Designing an antibody against sporulation protein YabP

The target is YabP from a Bacillota bacterium: MENKLKVEEHHRLVLVDREQMEVSGVQGVVNFDDQEIVVETNRGILKITGSDLHIKHLDLEAGKMEVEGLFAALEYSQSPGAKGKGLLGRLFR

The starting binder is an antibody Fv, with heavy and light chains each numbered sequentially: VH: EVQLVESGGNLVQPGGSLRLSCEVSGFTISDFGMSWVRQAPGQGLEWLSIIWRSGRIHYAESVKDRFTISRPDSKNTLYLQMNSLRAEDTGTYFCARSDFDPNNYGIVWGQGTTVTVSS VL: DIQMTQSPSSLSASVGDRVTITCQASQDIDNLLNWYQQKPGKAPKLLIYGASNLDTGVSSKFSGSGSGTHFTLTISSLQPEDIATYYCQQLSQNGYSFGGGTKVEIK

A model of the two together, with the target as the first chain:
């Protein structure tokens, strides 16, 4: 775990009009450009696909991210129950 | 000790090619986002490219299709292959480690290597 | 593409003066902005990340503020070691563009 002092570790995702997204439980940014954002969350790796994506707000201490753009797809990888050794393992040092 | 050392800068003719290297020490290169940034003489900073931790790559429009960033896993080295060089590519080229993770949020820059594109 | 407009392009101030440098983004970038210091012949050095957070080991005489499209870097008391060019950089959208820089000198 990062040095987190937060009380809860829930992962929430709120998508409004396919144009605005709020994400909680964010632990790190894996990659980011105008077509794809990949983040580490407390429930696995989340891949966000779309166009004209930009990060509106990022607070990794609070574990919150806001994104704007036109969203096309949301995919989770690296099951929350699986032992992560790649990127997740390195972030929990 | 974290260090980034660029090399490969040289004098080259327009249309030529050059490969820059950035040898890193004190960390594993694939654990971080790695970027190239250049600075023309007397001018500001221009971001050129990033290779993210995932391996995903993005380029500035000014160099797209001419420059290629890479980081072979076995070498702990970042590369920038520059093709079809133009006079406006003249400058100092820096590699930088960057990341959005607040516990590792620090940008470490190399000292740069100079590229001159001139007839 | 997000354009970063930095002003002034240069300034001269006396030792001990409070110096303010501004950066305007062409779009709302919230707080996704870094400030860098570059001394002559040296690589840039990160001062402030996320608009207002000091990097480790950076003097508290530097402070950053702003959100959205308007950002400021303040040097509370200018000293000779602060002679440098200062750059902002947006991190909200790919392209990660820099401002044109502000050269700071002592009168």
């Amino acid at each position: 775990m990062e040095n987190k002092l937060k009380v809860e570790e829930h992962h929430r995702l709120v998508l409004v009009d396919r144009e605005q997204m709020e994400v909680s439980g964010v632990q790190g940014v894996v990659n980011f450009d105008d077509q794809e954002i990949v983040v580490e969350t407390n429930r696995g790796i989340l891949k966000i696909t779309g166009s004209d994506l930009h990060i509106k707000h990022l607070d990794l201490e609070a574990g919150k991210m806001e994104v704007e753009g036109l969203f096309a797809a949301l995919e989770y990888s690296q099951s929350p129950g699986a032992k992560g050794k790649g990127l997740l393992g390195r972030l929990f040092r | 000790e974290v260090q980034l050392v660029e090399s490969g800068g040289n004098l080259v003719q327009p249309g030529g090619s050059l490969r820059l290297s950035c040898e890193v020490s004190g960390f594993t290169i694939s654990d971080f986002g790695m970027s190239w940034v250049r600075q023309a003489p007397g001018q500001g900073l221009e971001w050129l490219s990033i290779i993210w931790r995932s391996g995903r790559i993005h380029y500035a429009e000014s160099v797209k299709d001419r420059f290629t960033i890479s980081r072979p896993d076995s070498k702990n080295t970042l590369y920038l292959q520059m093709n079809s060089l133009r006079a406006e590519d003249t400058g100092t080229y820096f590699c930088a480690r960057s990341d959005f993770d607040p516990n590792n949020y620090g940008i470490v820059w190399g000292q740069g290597t100079t590229v001159t594109v001139s007839s | 593409d997000i354009q970063m407009t930095q002003s002034p392009s240069s300034l001269s101030a006396s030792v001990g003066d409070r110096v303010t440098i501004t950066c305007q983004a062409s779009q709302d970038i919230d707080n996704l902005l870094n400030w860098y210091q570059q001394k002559p012949g040296k690589a840039p050095k990160l001062l402030i990340y996320g608009a207002s957070n000091l990097d480790t080991g950076v003097s508290s005489k530097f402070s950053g503020s702003g959100s959205g499209t308007h950002f400021t870097l303040t040097i509370s008391s200018l000293q000779p070691e602060d002679i440098a060019t200062y750059y902002c950089q947006q991190l909200s959208q790919n392209g990660y563009s820099f401002g044109g820089g502000t050269k700071v000198e002592i009168k």

The site has two sides. The heavy chain's CDR-H2 meets target V29 to E40, a stretch containing aromatic F32 and several acids. The light chain runs along target H54 to L58, which includes positively charged K56, and CDR-H3 reaches target L58 and L60. All structures and binding effects here come from computation, not measurement. Each round modifies the baseline, the best design so far.

What happens with light Y96W, in CDR-L3?

Prediction: binding is stronger, and this becomes the baseline. The tyrosine packed against target F32 and hydrogen-bonded to its backbone. Tryptophan keeps only the packing, and light N94 also lets go of target D34. The contacts alone do not explain the gain, though a broader ring may suit the phenylalanine.

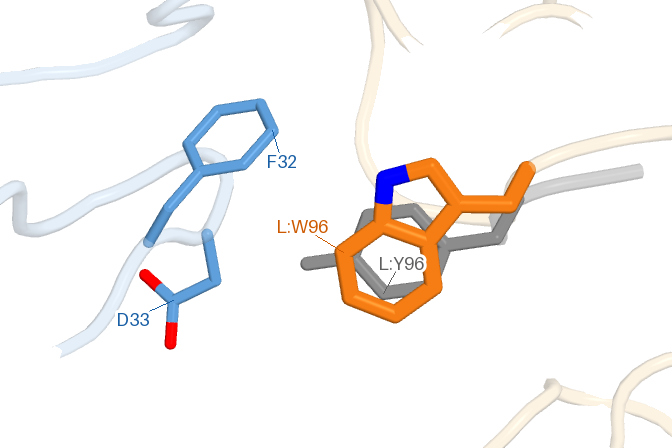
Light Y96W beside target F32 and D33, with the old side chain gray, the new one orange and target residues blue. In every panel, a dashed line is a polar contact in that particular model; the discussion ignores those that don't recur across predictions.

What about heavy W52N, in CDR-H2?

Prediction: binding is far weaker, so W52 stays. The tryptophan lies across target V30, N31 and F32 and hydrogen-bonds to the F32 backbone. With asparagine, no reliable binding arrangement emerges. A small polar side chain probably cannot replace the ring's broad surface.

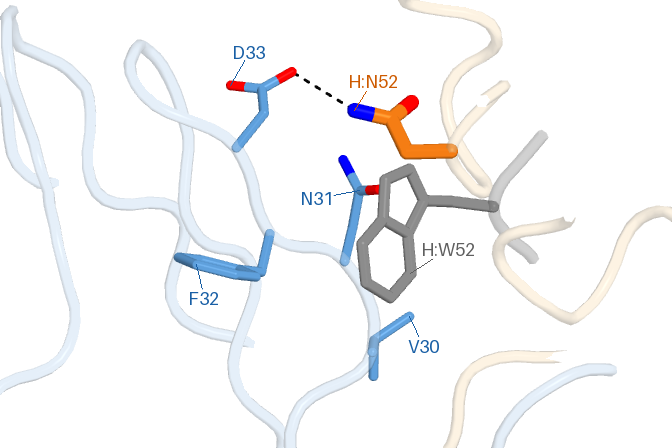
Heavy W52N with target V30, N31, F32 and D33.

How does the neighboring substitution, heavy R53V, fare?

Prediction: binding weakens, and the baseline holds. Arginine packs against target V30, hydrogen-bonds to the V29 backbone and forms a salt bridge with E40. Valine retains only the V30 contact, suggesting that the long, charged side chain is valuable for its polar reach.

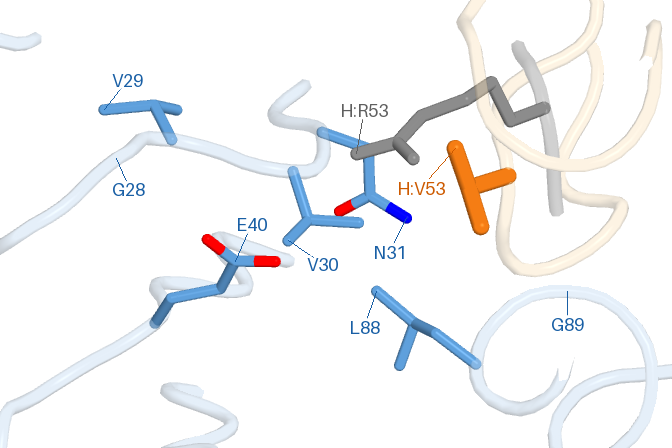
Heavy R53V among target residues including V29, V30 and E40.

Suppose heavy I29V, heavy S54G and light N94H come together?

Prediction: the result is much weaker binding, and none is kept. In the baseline, heavy I29 in CDR-H1 has no consistent target contact, heavy S54 hydrogen-bonds to target N31, and light N94 rests against target D33. The variant cannot be placed with confidence, and the loss cannot be assigned to any one substitution.

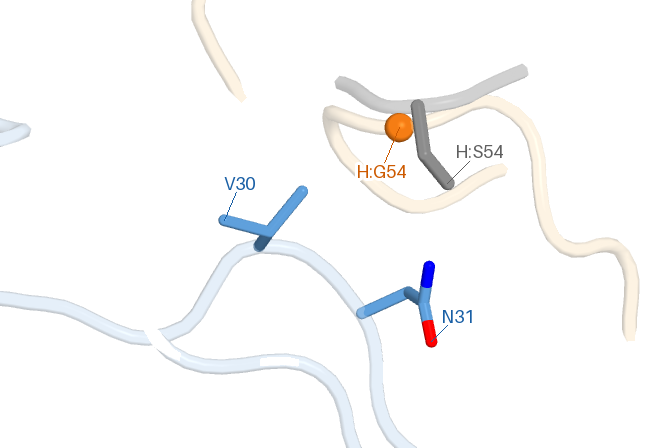
Heavy S54G near target V30 and N31, with the variant laid onto the earlier design's pose.

What does light S92A do in CDR-L3?

Prediction: it weakens binding, so serine remains. Alanine preserves the backbone-to-backbone hydrogen bond with target I55 but lacks the hydroxyl that also bonded to that backbone. Light D28 loses a backbone hydrogen bond to target K56, while light N94 regains its bond to target D34. The hydroxyl appears to help secure the loop against this strand.

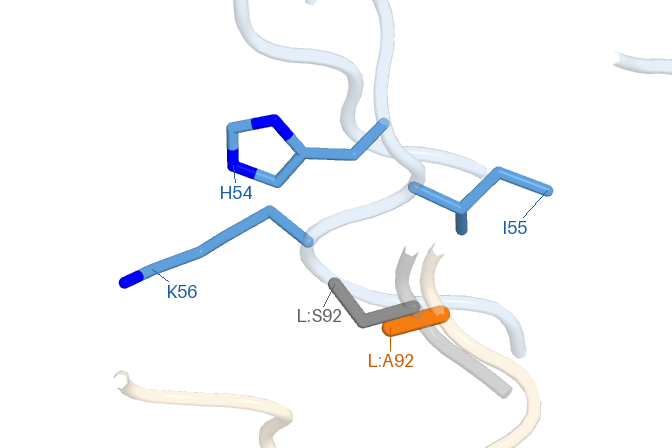
Light S92A beside target H54, I55 and K56.

And light D30G, in CDR-L1?

Prediction: binding strengthens, giving a new baseline. Aspartate packed against target K56 and hydrogen-bonded to H57, whereas glycine only grazes K56. But neighboring light N31 now makes a backbone-to-backbone hydrogen bond with target K56, and both packs against and hydrogen-bonds to H57. Glycine's flexibility may let the loop settle against the strand, so that removing a side chain helps its neighbor.

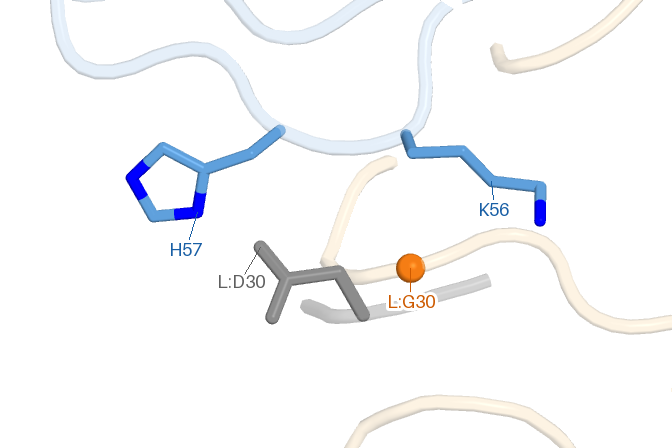
Light D30G with target K56 and H57.

What if heavy S54G is made alone?

Prediction: weaker binding, and the baseline is unchanged. Serine's hydrogen bond and packing with target N31 disappear. The antibody takes a different pose, in which the glycine backbone bonds to target D34. The serine may help keep CDR-H2 in register in this design.

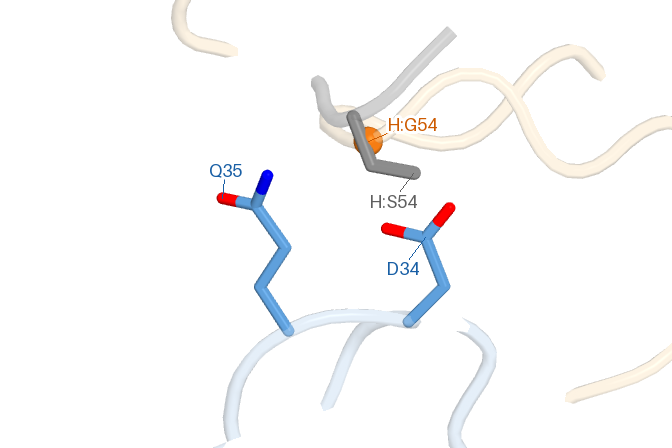
Heavy S54G near target D34 and Q35, with the old binder laid onto the new pose.

How do heavy Y105R, light L32M and light N94V perform together?

Prediction: binding is far stronger, and all three enter the baseline. Heavy Y105 in CDR-H3 packed against target L58, while the arginine finds no lasting contact. Light M32 covers target I55 through L58, as leucine did. Light V94 still lies against target D33 and D34, without asparagine's hydrogen bond to the D34 backbone. Flexible methionine might fit the strand more snugly, but the contacts do not account for the gain, and no single substitution can take the credit.

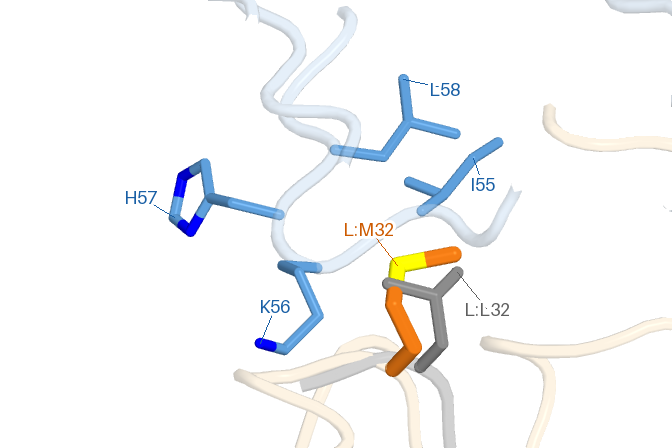
Light L32M against target I55, K56, H57 and L58.

What follows from heavy R56K with light I29T and light M32T?

Prediction: binding becomes much weaker, and the set is dropped. In CDR-H2, heavy R56 packed against target N31, D33 and E36 and formed salt bridges with the acids. Lysine keeps only the E36 bridge. Light T32 falls short of target L58, while light T29, like isoleucine, merely brushes target I55 and K56. Heavy H58 picks up target D33, but heavy W52 loses its hydrogen bond to target F32, and light V94 leaves target D34. Shorter reach at heavy 56 and light 32 could both contribute.

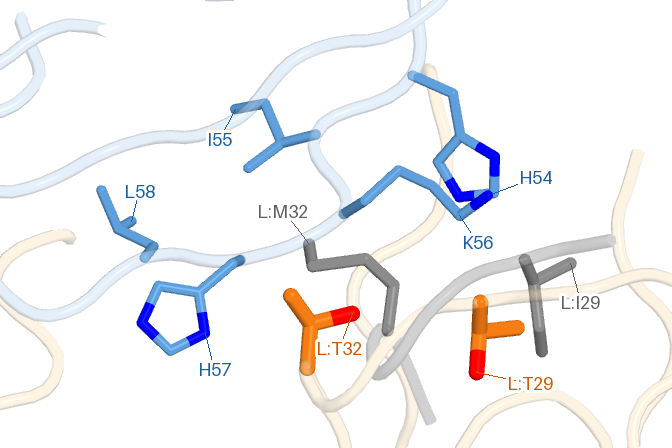
Light M32T and I29T along target H54 to L58.

What about combining heavy W52N, heavy R53V and light V94H?

Prediction: binding is weaker, so the baseline stands. The pose shifts. Heavy N52 touches target N31 and hydrogen-bonds to D33, giving up V30 and F32. Heavy V53 contacts target V30 and N31 but loses the E40 salt bridge, and light H94 sits against target D33 and D34 as valine did. New hydrogen bonds, from heavy S54 to target E36 and heavy H58 to target D33, may partly compensate. Both heavy substitutions also weakened predicted binding individually.

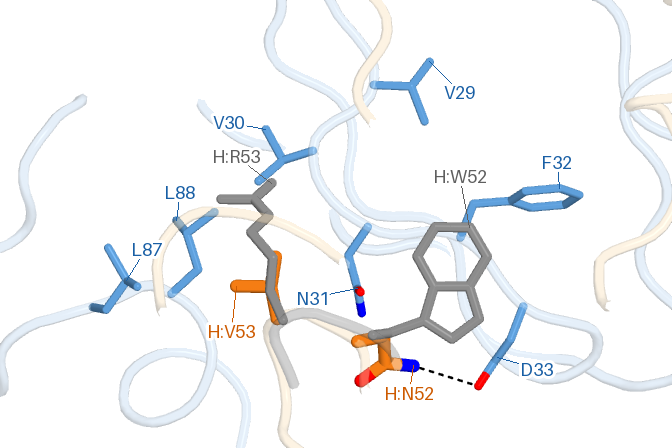
Heavy R53V and W52N with target residues including V29 to D33.

What is the effect of light I29R, in CDR-L1?

Prediction: far weaker binding, and isoleucine is retained. It made only slight contact with target I55 and K56, but arginine brings a positive charge close to that lysine. The pose moves: light Q93 now meets target F32 to D34, while heavy W52, R53 and R56 each lose contact with part of target V29 to N31. Charge repulsion is a plausible cause, as is disturbed packing within the loop.

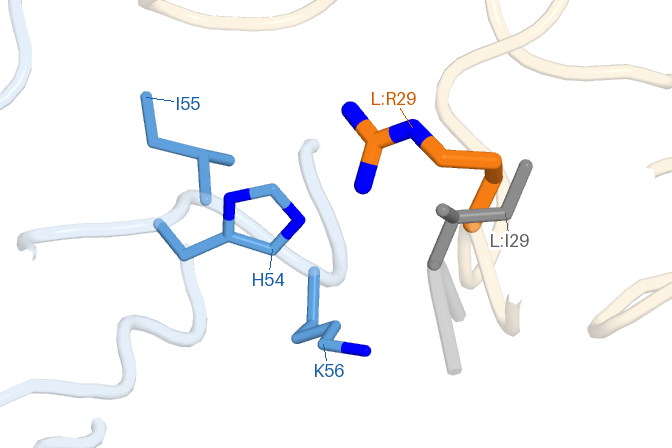
Light I29R near target H54, I55 and K56.

How does heavy S54G behave on the present baseline?

Prediction: binding is essentially unchanged, and S54 is kept. The serine's contacts with target N31 go, but the glycine backbone bonds to the target V30 backbone, and the heavy R56 backbone bonds to target N31. These may offset the loss. Compared with round seven, this suggests that the serine's value depends on the surrounding design.

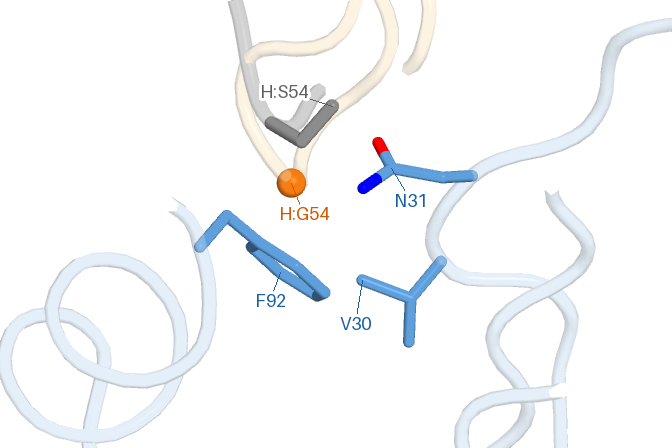
Heavy S54G with target V30, N31 and F92.

What does heavy P102G do in CDR-H3?

Prediction: binding stays about level, and proline remains. It packed against target L60, which glycine scarcely reaches, and heavy W52 also loses contact with target V30. The L60 contact seems to contribute little.

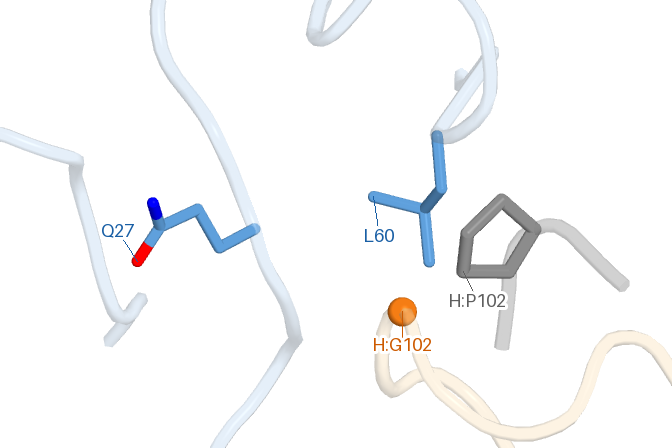
Heavy P102G near target Q27 and L60, with the old binder laid onto the new pose.

And heavy F100W, in the same loop?

Prediction: there is little change in binding, so the baseline keeps phenylalanine. Either ring packs against the hydrophobic patch of target V29, F32 and L58. Tryptophan adds a backbone-to-backbone hydrogen bond with V29, without evident benefit. Phenylalanine may already cover the patch adequately.

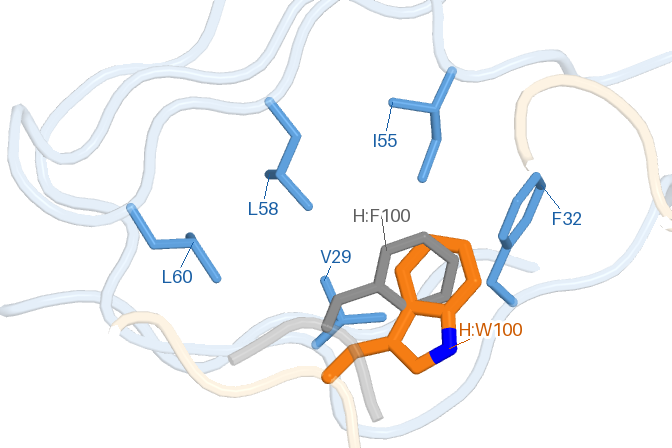
Heavy F100W among target V29, F32, I55, L58 and L60.

What happens with heavy R53K, heavy R56L and light S92K?

Prediction: binding weakens sharply, and none is adopted. No dependable pose is found. Leucine cannot reproduce the heavy R56 salt bridges with target D33 and E36, lysine may be a poor replacement for heavy R53 at target V29 and E40, and light K92 lacks the hydroxyl that bonded to target I55. Their individual effects cannot be separated.

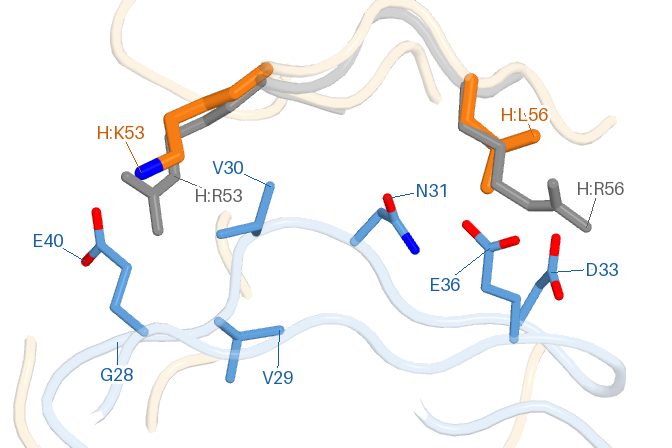
Heavy R53K and R56L near target residues including V29, D33, E36 and E40, with the variant laid onto the earlier design's pose.

The best design overall comes from round eight and carries heavy Y105R with light D30G, L32M, N94V and Y96W. Its interface is modelled confidently, and its predicted binding is far stronger than at the start.

Its sequence is: VH: EVQLVESGGNLVQPGGSLRLSCEVSGFTISDFGMSWVRQAPGQGLEWLSIIWRSGRIHYAESVKDRFTISRPDSKNTLYLQMNSLRAEDTGTYFCARSDFDPNNRGIVWGQGTTVTVSS VL: DIQMTQSPSSLSASVGDRVTITCQASQDIGNMLNWYQQKPGKAPKLLIYGASNLDTGVSSKFSGSGSGTHFTLTISSLQPEDIATYYCQQLSQVGWSFGGGTKVEIK

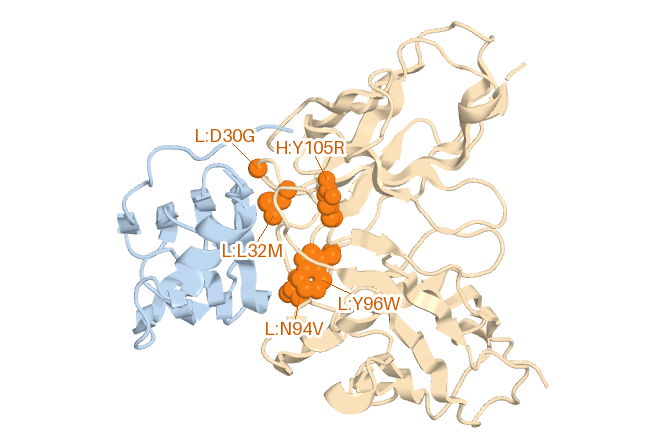
The whole final complex, with the target pale blue, the binder pale orange and side chains that differ from the start as orange spheres.

So what does YabP want from a binder? Along target V29 to E40, the predictions favor a broad aromatic at heavy 52 and arginines at heavy 53 and 56 facing the acids, although R56 was replaced only in combinations. They prefer tryptophan to tyrosine at light 96 and accept either phenylalanine or tryptophan at heavy 100.

Along target H54 to L58, they favor a small hydroxyl at light 92 and glycine at light 30, with light N31 bonding to the strand. Light M32, light V94 and heavy R105 are supported as a group. Heavy 102 tolerates glycine, as does heavy 54 in the best design. The predictions argue against shrinking heavy 52, removing the CDR-H2 arginines, or placing a positive charge at light 29 beside target K56.